Researcher: The starting design is a 70-residue minibinder against a peptidase inhibitor family I36 protein from Streptosporangiales.

Target sequence: MNGIVRRVSLTVAGAAVAAGVTVPVSAAHADEPLPCPRIFGVLCVFTGPNGHGELRLFRHEEQFLAPPVRSAQNQSPLPWCLYRDPGFNGEHREIDRGQTIGDLGFHAHSARPGNCPA

Starting binder: MMKRIGDFLIVIDEDEDKKTAFVLLEENGQYRAVHKLEFAADASLEEVLKVAEAIARFAAENPDYEKYFQ

Folding the sequences together gives this model.
Amino acid sequence: MNGIVRRVSLTVAGAAVAAGVTVPVSAAHADEPLPCPRIFGVLCVFTGPNGHGELRLFRHEEQFLAPPVRSAQNQSPLPWCLYRDPGFNGEHREIDRGQTIGDLGFHAHSARPGNCPA
Amino acid sequence: MMKRIGDFLIVIDEDEDKKTAFVLLEENGQYRAVHKLEFAADASLEEVLKVAEAIARFAAENPDYEKYFQ
Repeated sequence: MNGIVRRVSLTVAGAAVAAGVTVPVSAAHADEPLPCPRIFGVLCVFTGPNGHGELRLFRHEEQFLAPPVRSAQNQSPLPWCLYRDPGFNGEHREIDRGQTIGDLGFHAHSARPGNCPA
Repeated sequence: MMKRIGDFLIVIDEDEDKKTAFVLLEENGQYRAVHKLEFAADASLEEVLKVAEAIARFAAENPDYEKYFQ
């Protein structure tokens, strides 16, 4: 009666591997667009990963982001650099023009236009 | 499409399957989304804007507006 094909779903590995996992490249690469308003020239950011939480938009450097942000979509013609600490310090990640990053890997507390430092 | 009302900016995005209206509050050189609405793709822009404007005016008059739009 309960054709529960996933009786052993707890061992996900088995089923996924067999299913001709030529499944589309789940784009481990291109992140999905975030639910940002279409405003040109801004960095669109969210406090949570993957466009969750509070949405903010800004055009200029921000020395202190509070609350900090975890996902971003660069809708400007410039790269942006997001930093873990205020004042453009600490671990950082560059977001190219037009790029979306669904999870920065850290909570960013500052951001400015331009490439990240080497 | 964009329209400013006081400290609010209304942005309406049109997609194949829907229209999305963002009500953004301008604070310290940033915009913060205070409300987001989705409409059928065939809803008229005039109707969408009218609803978004009503929300913006309500939010301007009610400091705790966010508790009404959870």

How does it sit?

Modeller: All structures and outcomes here are computed, and none has been checked by experiment. The binder's fourth strand pairs with a target strand through backbone hydrogen bonds, Y31 with target L57 and A33 with target L55. Nearby, binder Q30 meets target F58 and E62, and binder R32 lies against target E54 and R56.

The other patch is the target loop from P35 to I39. Binder M2, V11, F22 and L24 cover it with nonpolar side chains, while binder D13, E14 and D15 make polar contacts with its R38.

Researcher: Taking that as the running best, what does the binder substitution Y31H do?

Modeller: It is predicted to impair binding severely. The tyrosine rests on target L57, and with histidine the binder has no reliable placement. Histidine could make the same backbone bond, so the larger, less polar ring probably matters.

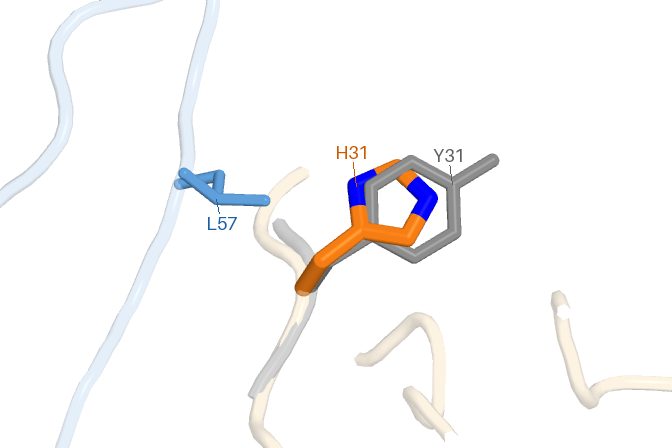
Y31H beside target L57, with the old side chain in gray, the new one in orange and the target in blue. Here and below, any dashes link polar atoms that lie close in one sampled model; the text counts only contacts that most of the models share.

Researcher: What about D13M, on the second strand?

Modeller: This candidate is expected to reduce affinity sharply. Aspartate lies against target R38 and hydrogen-bonds to its backbone. Methionine is poorly suited to that polar role, which may be why no convincing complex emerges.

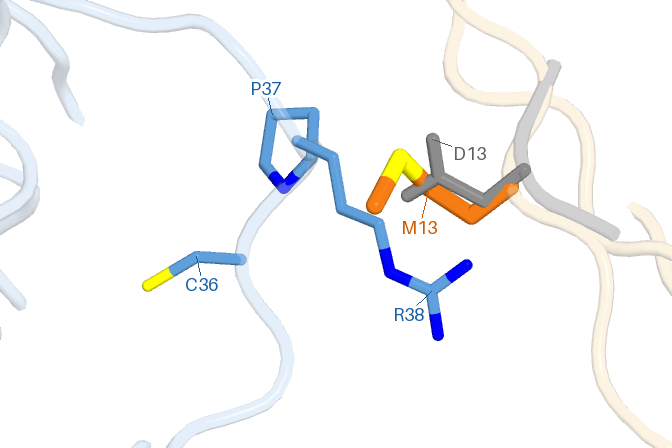
D13M with target C36, P37 and R38.

Researcher: And L9Q, on the same strand?

Modeller: It is predicted to impair binding greatly, leaving the pose uncertain. The leucine only grazes target I39, so its direct contacts do not explain a loss this large.

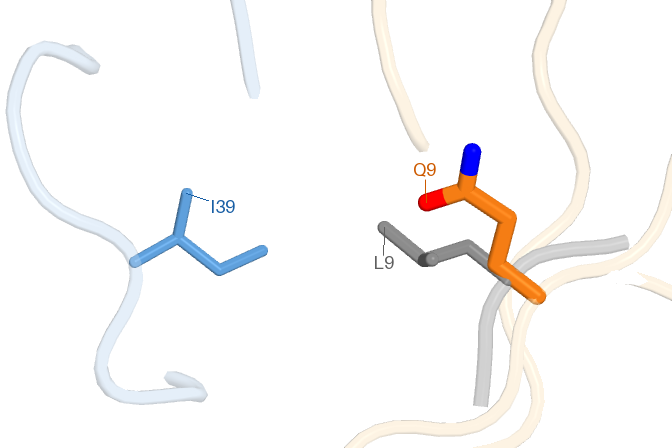
L9Q near target I39.

Researcher: How does F22L fare, on the third strand?

Modeller: Expect it to reduce affinity steeply. Phenylalanine spans target P35, C36 and P37, whereas the leucine candidate cannot be placed with confidence. Aromatic rings stack well against prolines, and leucine presumably lacks the broad, flat face this loop favors.

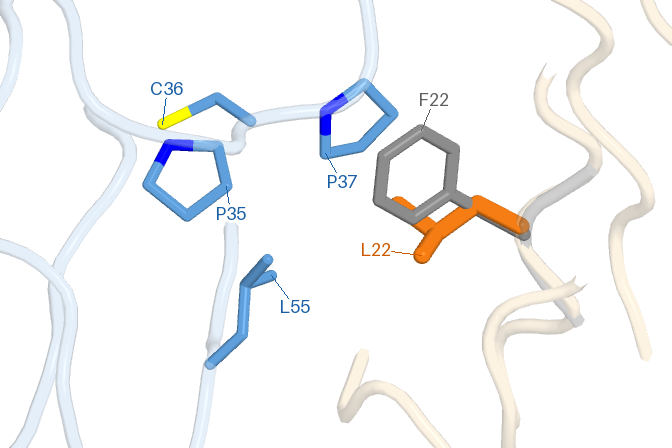
F22L with target P35, C36, P37 and L55.

Researcher: What happens with E14T+Y31D?

Modeller: Together they are predicted to impair binding heavily, with no dependable pose. Binder E14 bonds to target R38 through its own backbone, which threonine could also do, while aspartate puts a charge where tyrosine covers target L57. That makes Y31D a suspect, but neither substitution is isolated.

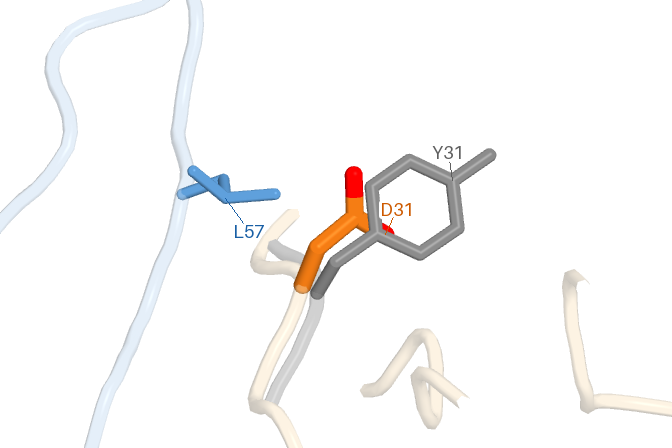
Y31D next to target L57.

Researcher: And D13W+K36I?

Modeller: This pair is expected to reduce affinity greatly, and the complex is unresolved. Tryptophan replaces the small side chain bonded to the backbone of target R38, and isoleucine replaces a fourth-strand lysine that just brushes target P35. This candidate cannot separate their effects.

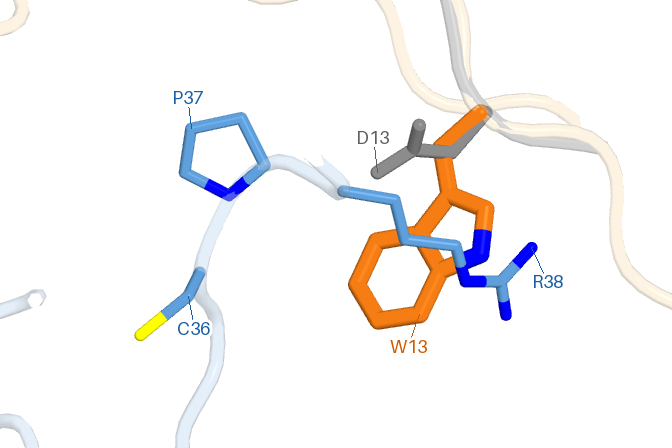
D13W with target C36, P37 and R38.

Researcher: What does A33Q do, on the fourth strand?

Modeller: It is predicted to impair binding severely. Alanine sits against target L55 where the two backbones pair, and glutamine gives no trustworthy arrangement. A longer polar side chain may not fit so close to that leucine.

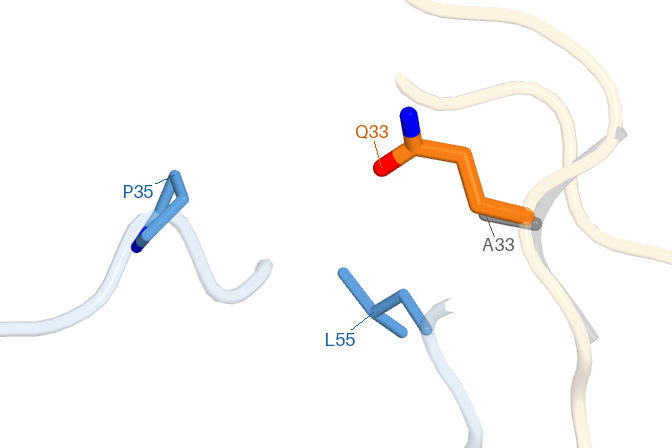
A33Q with target P35 and L55.

Researcher: Further along that strand, what about H35W?

Modeller: It is expected to reduce affinity sharply, with no clear binding mode left. The histidine has no persistent contact with the target, so the interface offers no explanation.

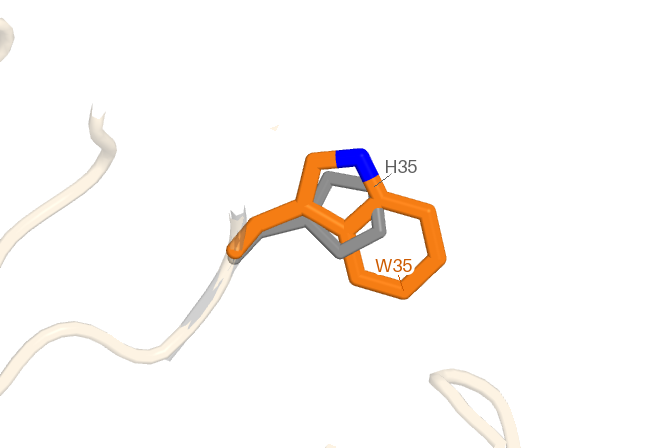
H35W, with no target residue near enough to show.

Researcher: How about L9Y+K36R?

Modeller: The combination is predicted to impair binding. Tyrosine loses leucine's faint touch on target I39, while arginine settles against target P35, which lysine hardly reaches. The binder shifts, bringing its L24 onto target L57. Added contacts evidently do not guarantee a better design, and these do not reveal which substitution is responsible.

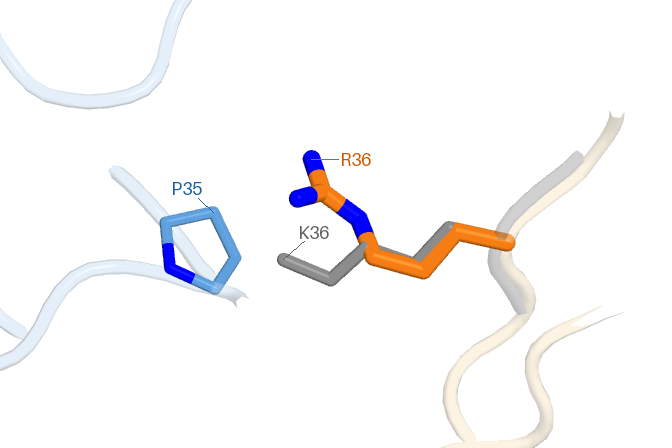
K36R beside target P35.

Researcher: And V11S, on the second strand?

Modeller: That is expected to reduce affinity. Valine nestles against target P37 and I39, but serine only skims them. Binder E14 also loses its bond to target R38, and binder F22 its contact with target P35. Nonpolar bulk here seems to support the wider hold on the loop.

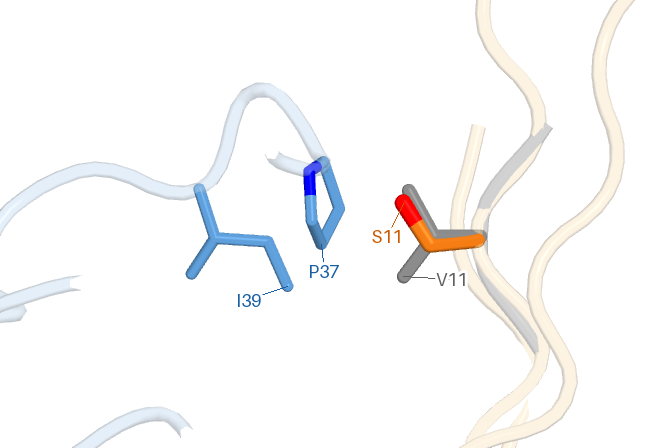
V11S with target P37 and I39.

Researcher: What comes of D13S+F22L?

Modeller: The candidate is predicted to impair binding greatly and has no credible pose. It gives up both the aspartate bonded to target R38 and the ring over target P35 to P37. F22L alone is already very damaging, so this says little about serine.

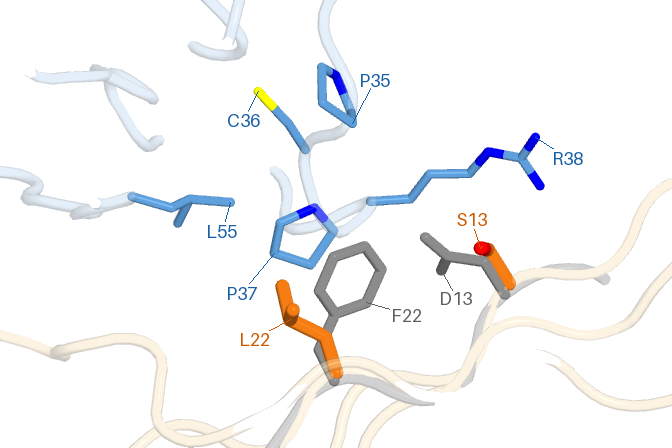
D13S+F22L with target P35 through R38 and L55.

Researcher: What about L24W, on the third strand?

Modeller: Expect it to reduce affinity severely. Leucine leans on target P37, and with tryptophan the binder's position becomes uncertain. The double ring may be too bulky for the space between the target's loop and strand.

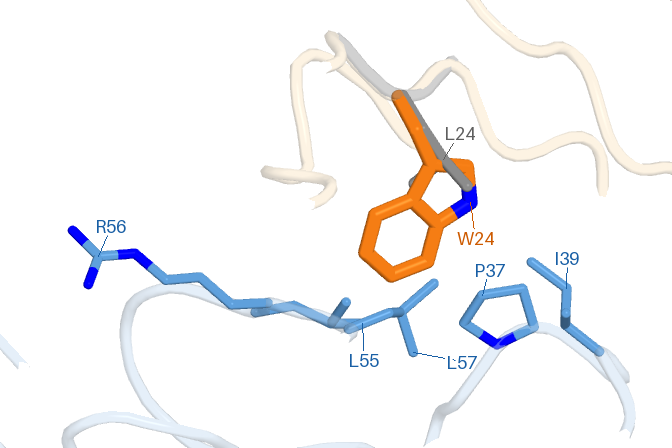
L24W among target P37, I39, L55, R56 and L57.

Researcher: And D13N?

Modeller: This is predicted to improve binding, and it becomes the running best. Asparagine keeps the packing on target R38 and the bond to its backbone, and in a shifted pose adds a hydrogen bond to the backbone of target C36. It is about the size of aspartate, but its amide can donate as well as accept, which probably suits the loop's exposed backbone.

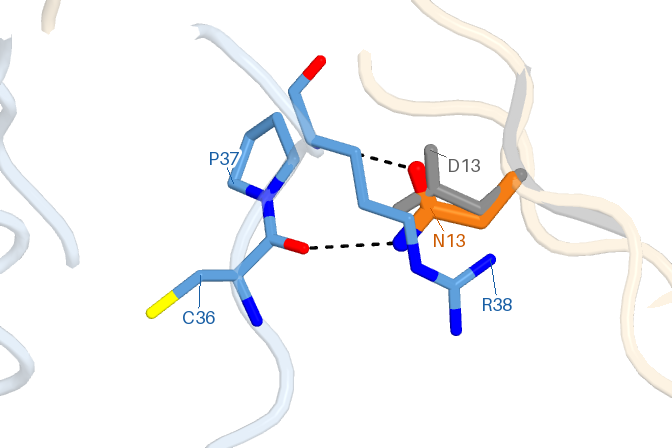
D13N with target C36, P37 and R38.

Researcher: With D13N carried forward, what does G29D+Q30G do?

Modeller: It is expected to enhance affinity, so both substitutions join the running best. In the binder loop leading into the fourth strand, G29 has no lasting target contact, whereas aspartate rests on target H60 and hydrogen-bonds to it. Glycine at 30 gives up glutamine's contacts with target F58 and E62 and only brushes target L57. The pose moves, and binder Y31 gains a hydrogen bond to target R59. The new polar contacts may outweigh those lost, but the credit belongs to the pair.

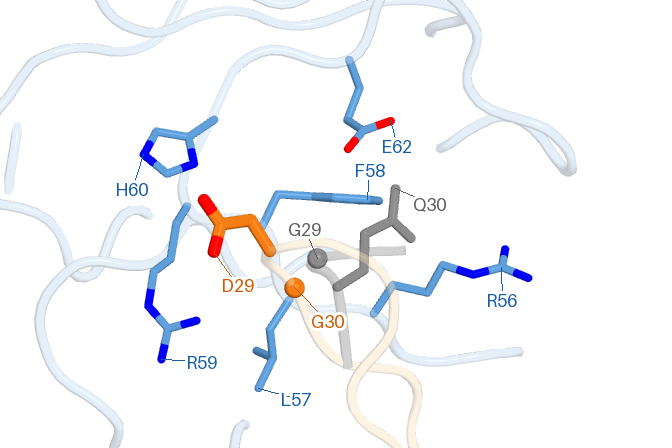
G29D+Q30G with target R56 through H60 and E62.

Researcher: On that design, how does E27W+R32L fare?

Modeller: It is predicted to impair binding. Tryptophan on the third strand loses glutamate's marginal contact with target R56. Leucine still lies against R56 and removes the binder arginine's nearby positive charge, and a shift brings binder Y31 onto target I39. Relieving repulsion sounds helpful, so the contacts do not readily explain the result.

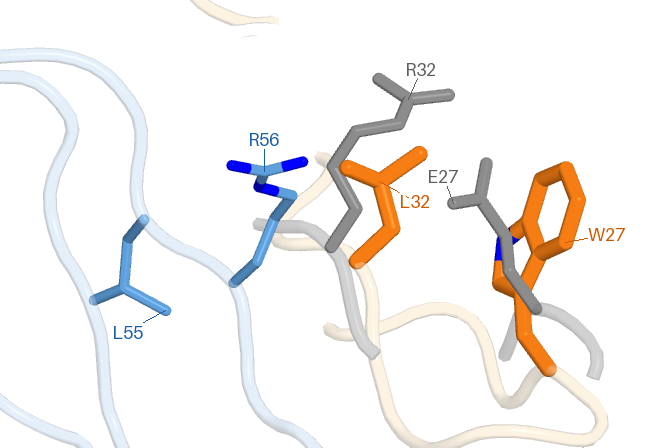
E27W+R32L with target L55 and R56.

Researcher: What does F22L do on the running best as it now stands?

Modeller: Again it is expected to reduce affinity drastically. The ring now reaches target L55 as well as P35, C36 and P37, and leucine leaves no reliable complex. The gains elsewhere apparently cannot replace this bridge between the two patches.

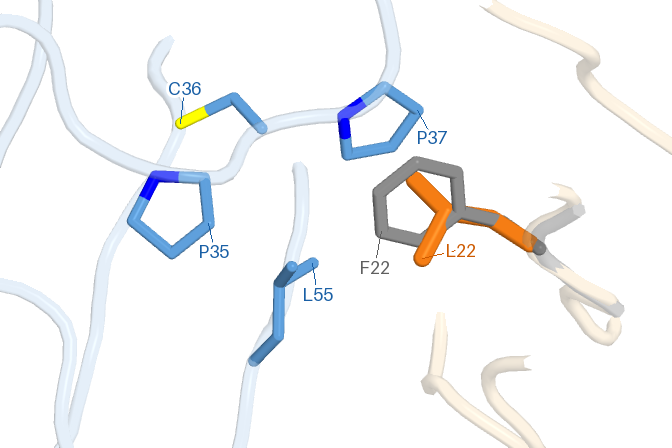
F22L against target P35, C36, P37 and L55.

Researcher: And Y31R?

Modeller: This is predicted to impair binding severely, with no settled placement. Tyrosine pairs with and covers target L57 while bonding to target R59. Arginine removes the ring and could bring like charges together. Along with the histidine result, that suggests a preference for a large, neutral aromatic.

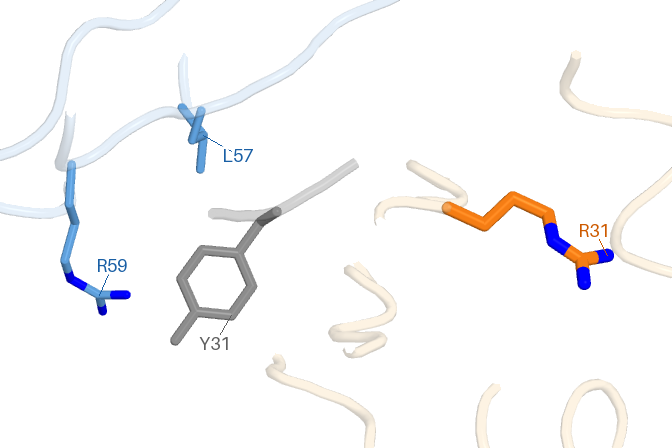
Y31R with target L57 and R59.

Researcher: What about K36I by itself?

Modeller: It is expected to enhance affinity and is kept in the running best. Lysine has no stable target contact at this stage, while isoleucine lightly touches target L55. The pose shifts, and binder Y31 loses its bond to target R59. These contacts hardly explain the gain, though a beta-branched residue may steady the strand. In hindsight, D13W is the likelier problem in D13W+K36I, although the background differs.

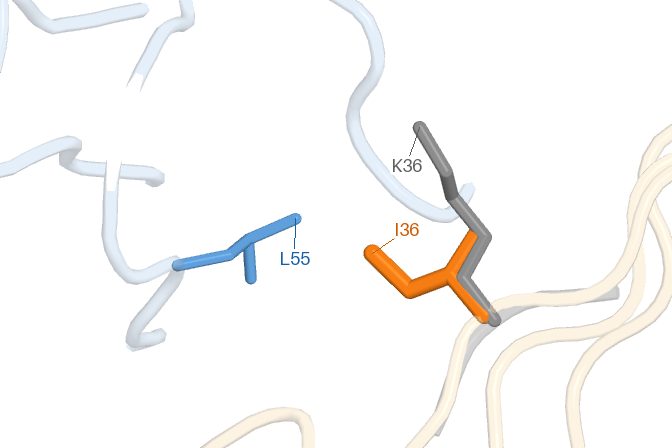
K36I near target L55.

Researcher: And N13E?

Modeller: It is predicted to impair binding greatly. Glutamate keeps the bond to the backbone of target R38, adds a salt bridge to that residue and lies on target P37, but loses asparagine's bond to target C36. As the binder shifts, its V11, F22 and L24 lose their packing on target I39, L55 and P37, respectively. The longer side chain seems to gain a charge pair at the expense of the nonpolar fit.

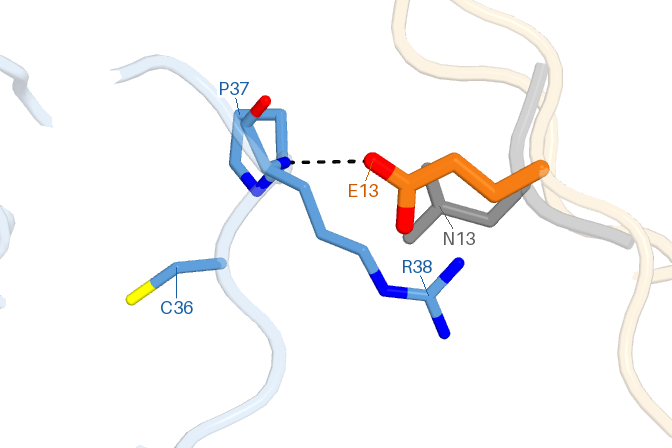
N13E with target C36, P37 and R38.

Researcher: Which design is best overall?

Modeller: The one carrying D13N+G29D+Q30G+K36I. Together these are predicted to improve binding greatly over the start, with a confidently modelled interface.

Final binder: MMKRIGDFLIVINEDEDKKTAFVLLEENDGYRAVHILEFAADASLEEVLKVAEAIARFAAENPDYEKYFQ

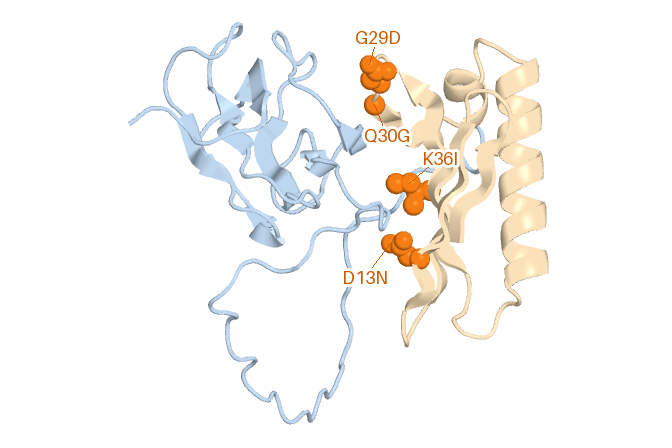
The final complex, with the target in pale blue, the binder in pale orange and side chains that differ from the start as orange spheres.

Researcher: So what does this target want from a binder?

Modeller: The predictions favor a close nonpolar fit on the target loop from P35 to I39: an aromatic ring at binder position 22, valine at 11 and leucine at 24, with M2 alongside. At binder position 13 they favor a short amide that bonds to the backbones of target C36 and R38, while binder E14 and D15 also engage R38.

Along the target strand, they favor backbone pairing with L55 and L57, using a small alanine at binder position 33 and tyrosine at 31. Binder D29 with G30 suits the edge near target H60, and isoleucine is preferred to lysine at 36.

They argue against long side chains at binder position 13, extra bulk at 24 or 33, serine at 11, and replacing F22 or Y31. Binder L9 and H35 also deserve caution, since substitutions there can greatly reduce predicted affinity despite little or no contact with the target.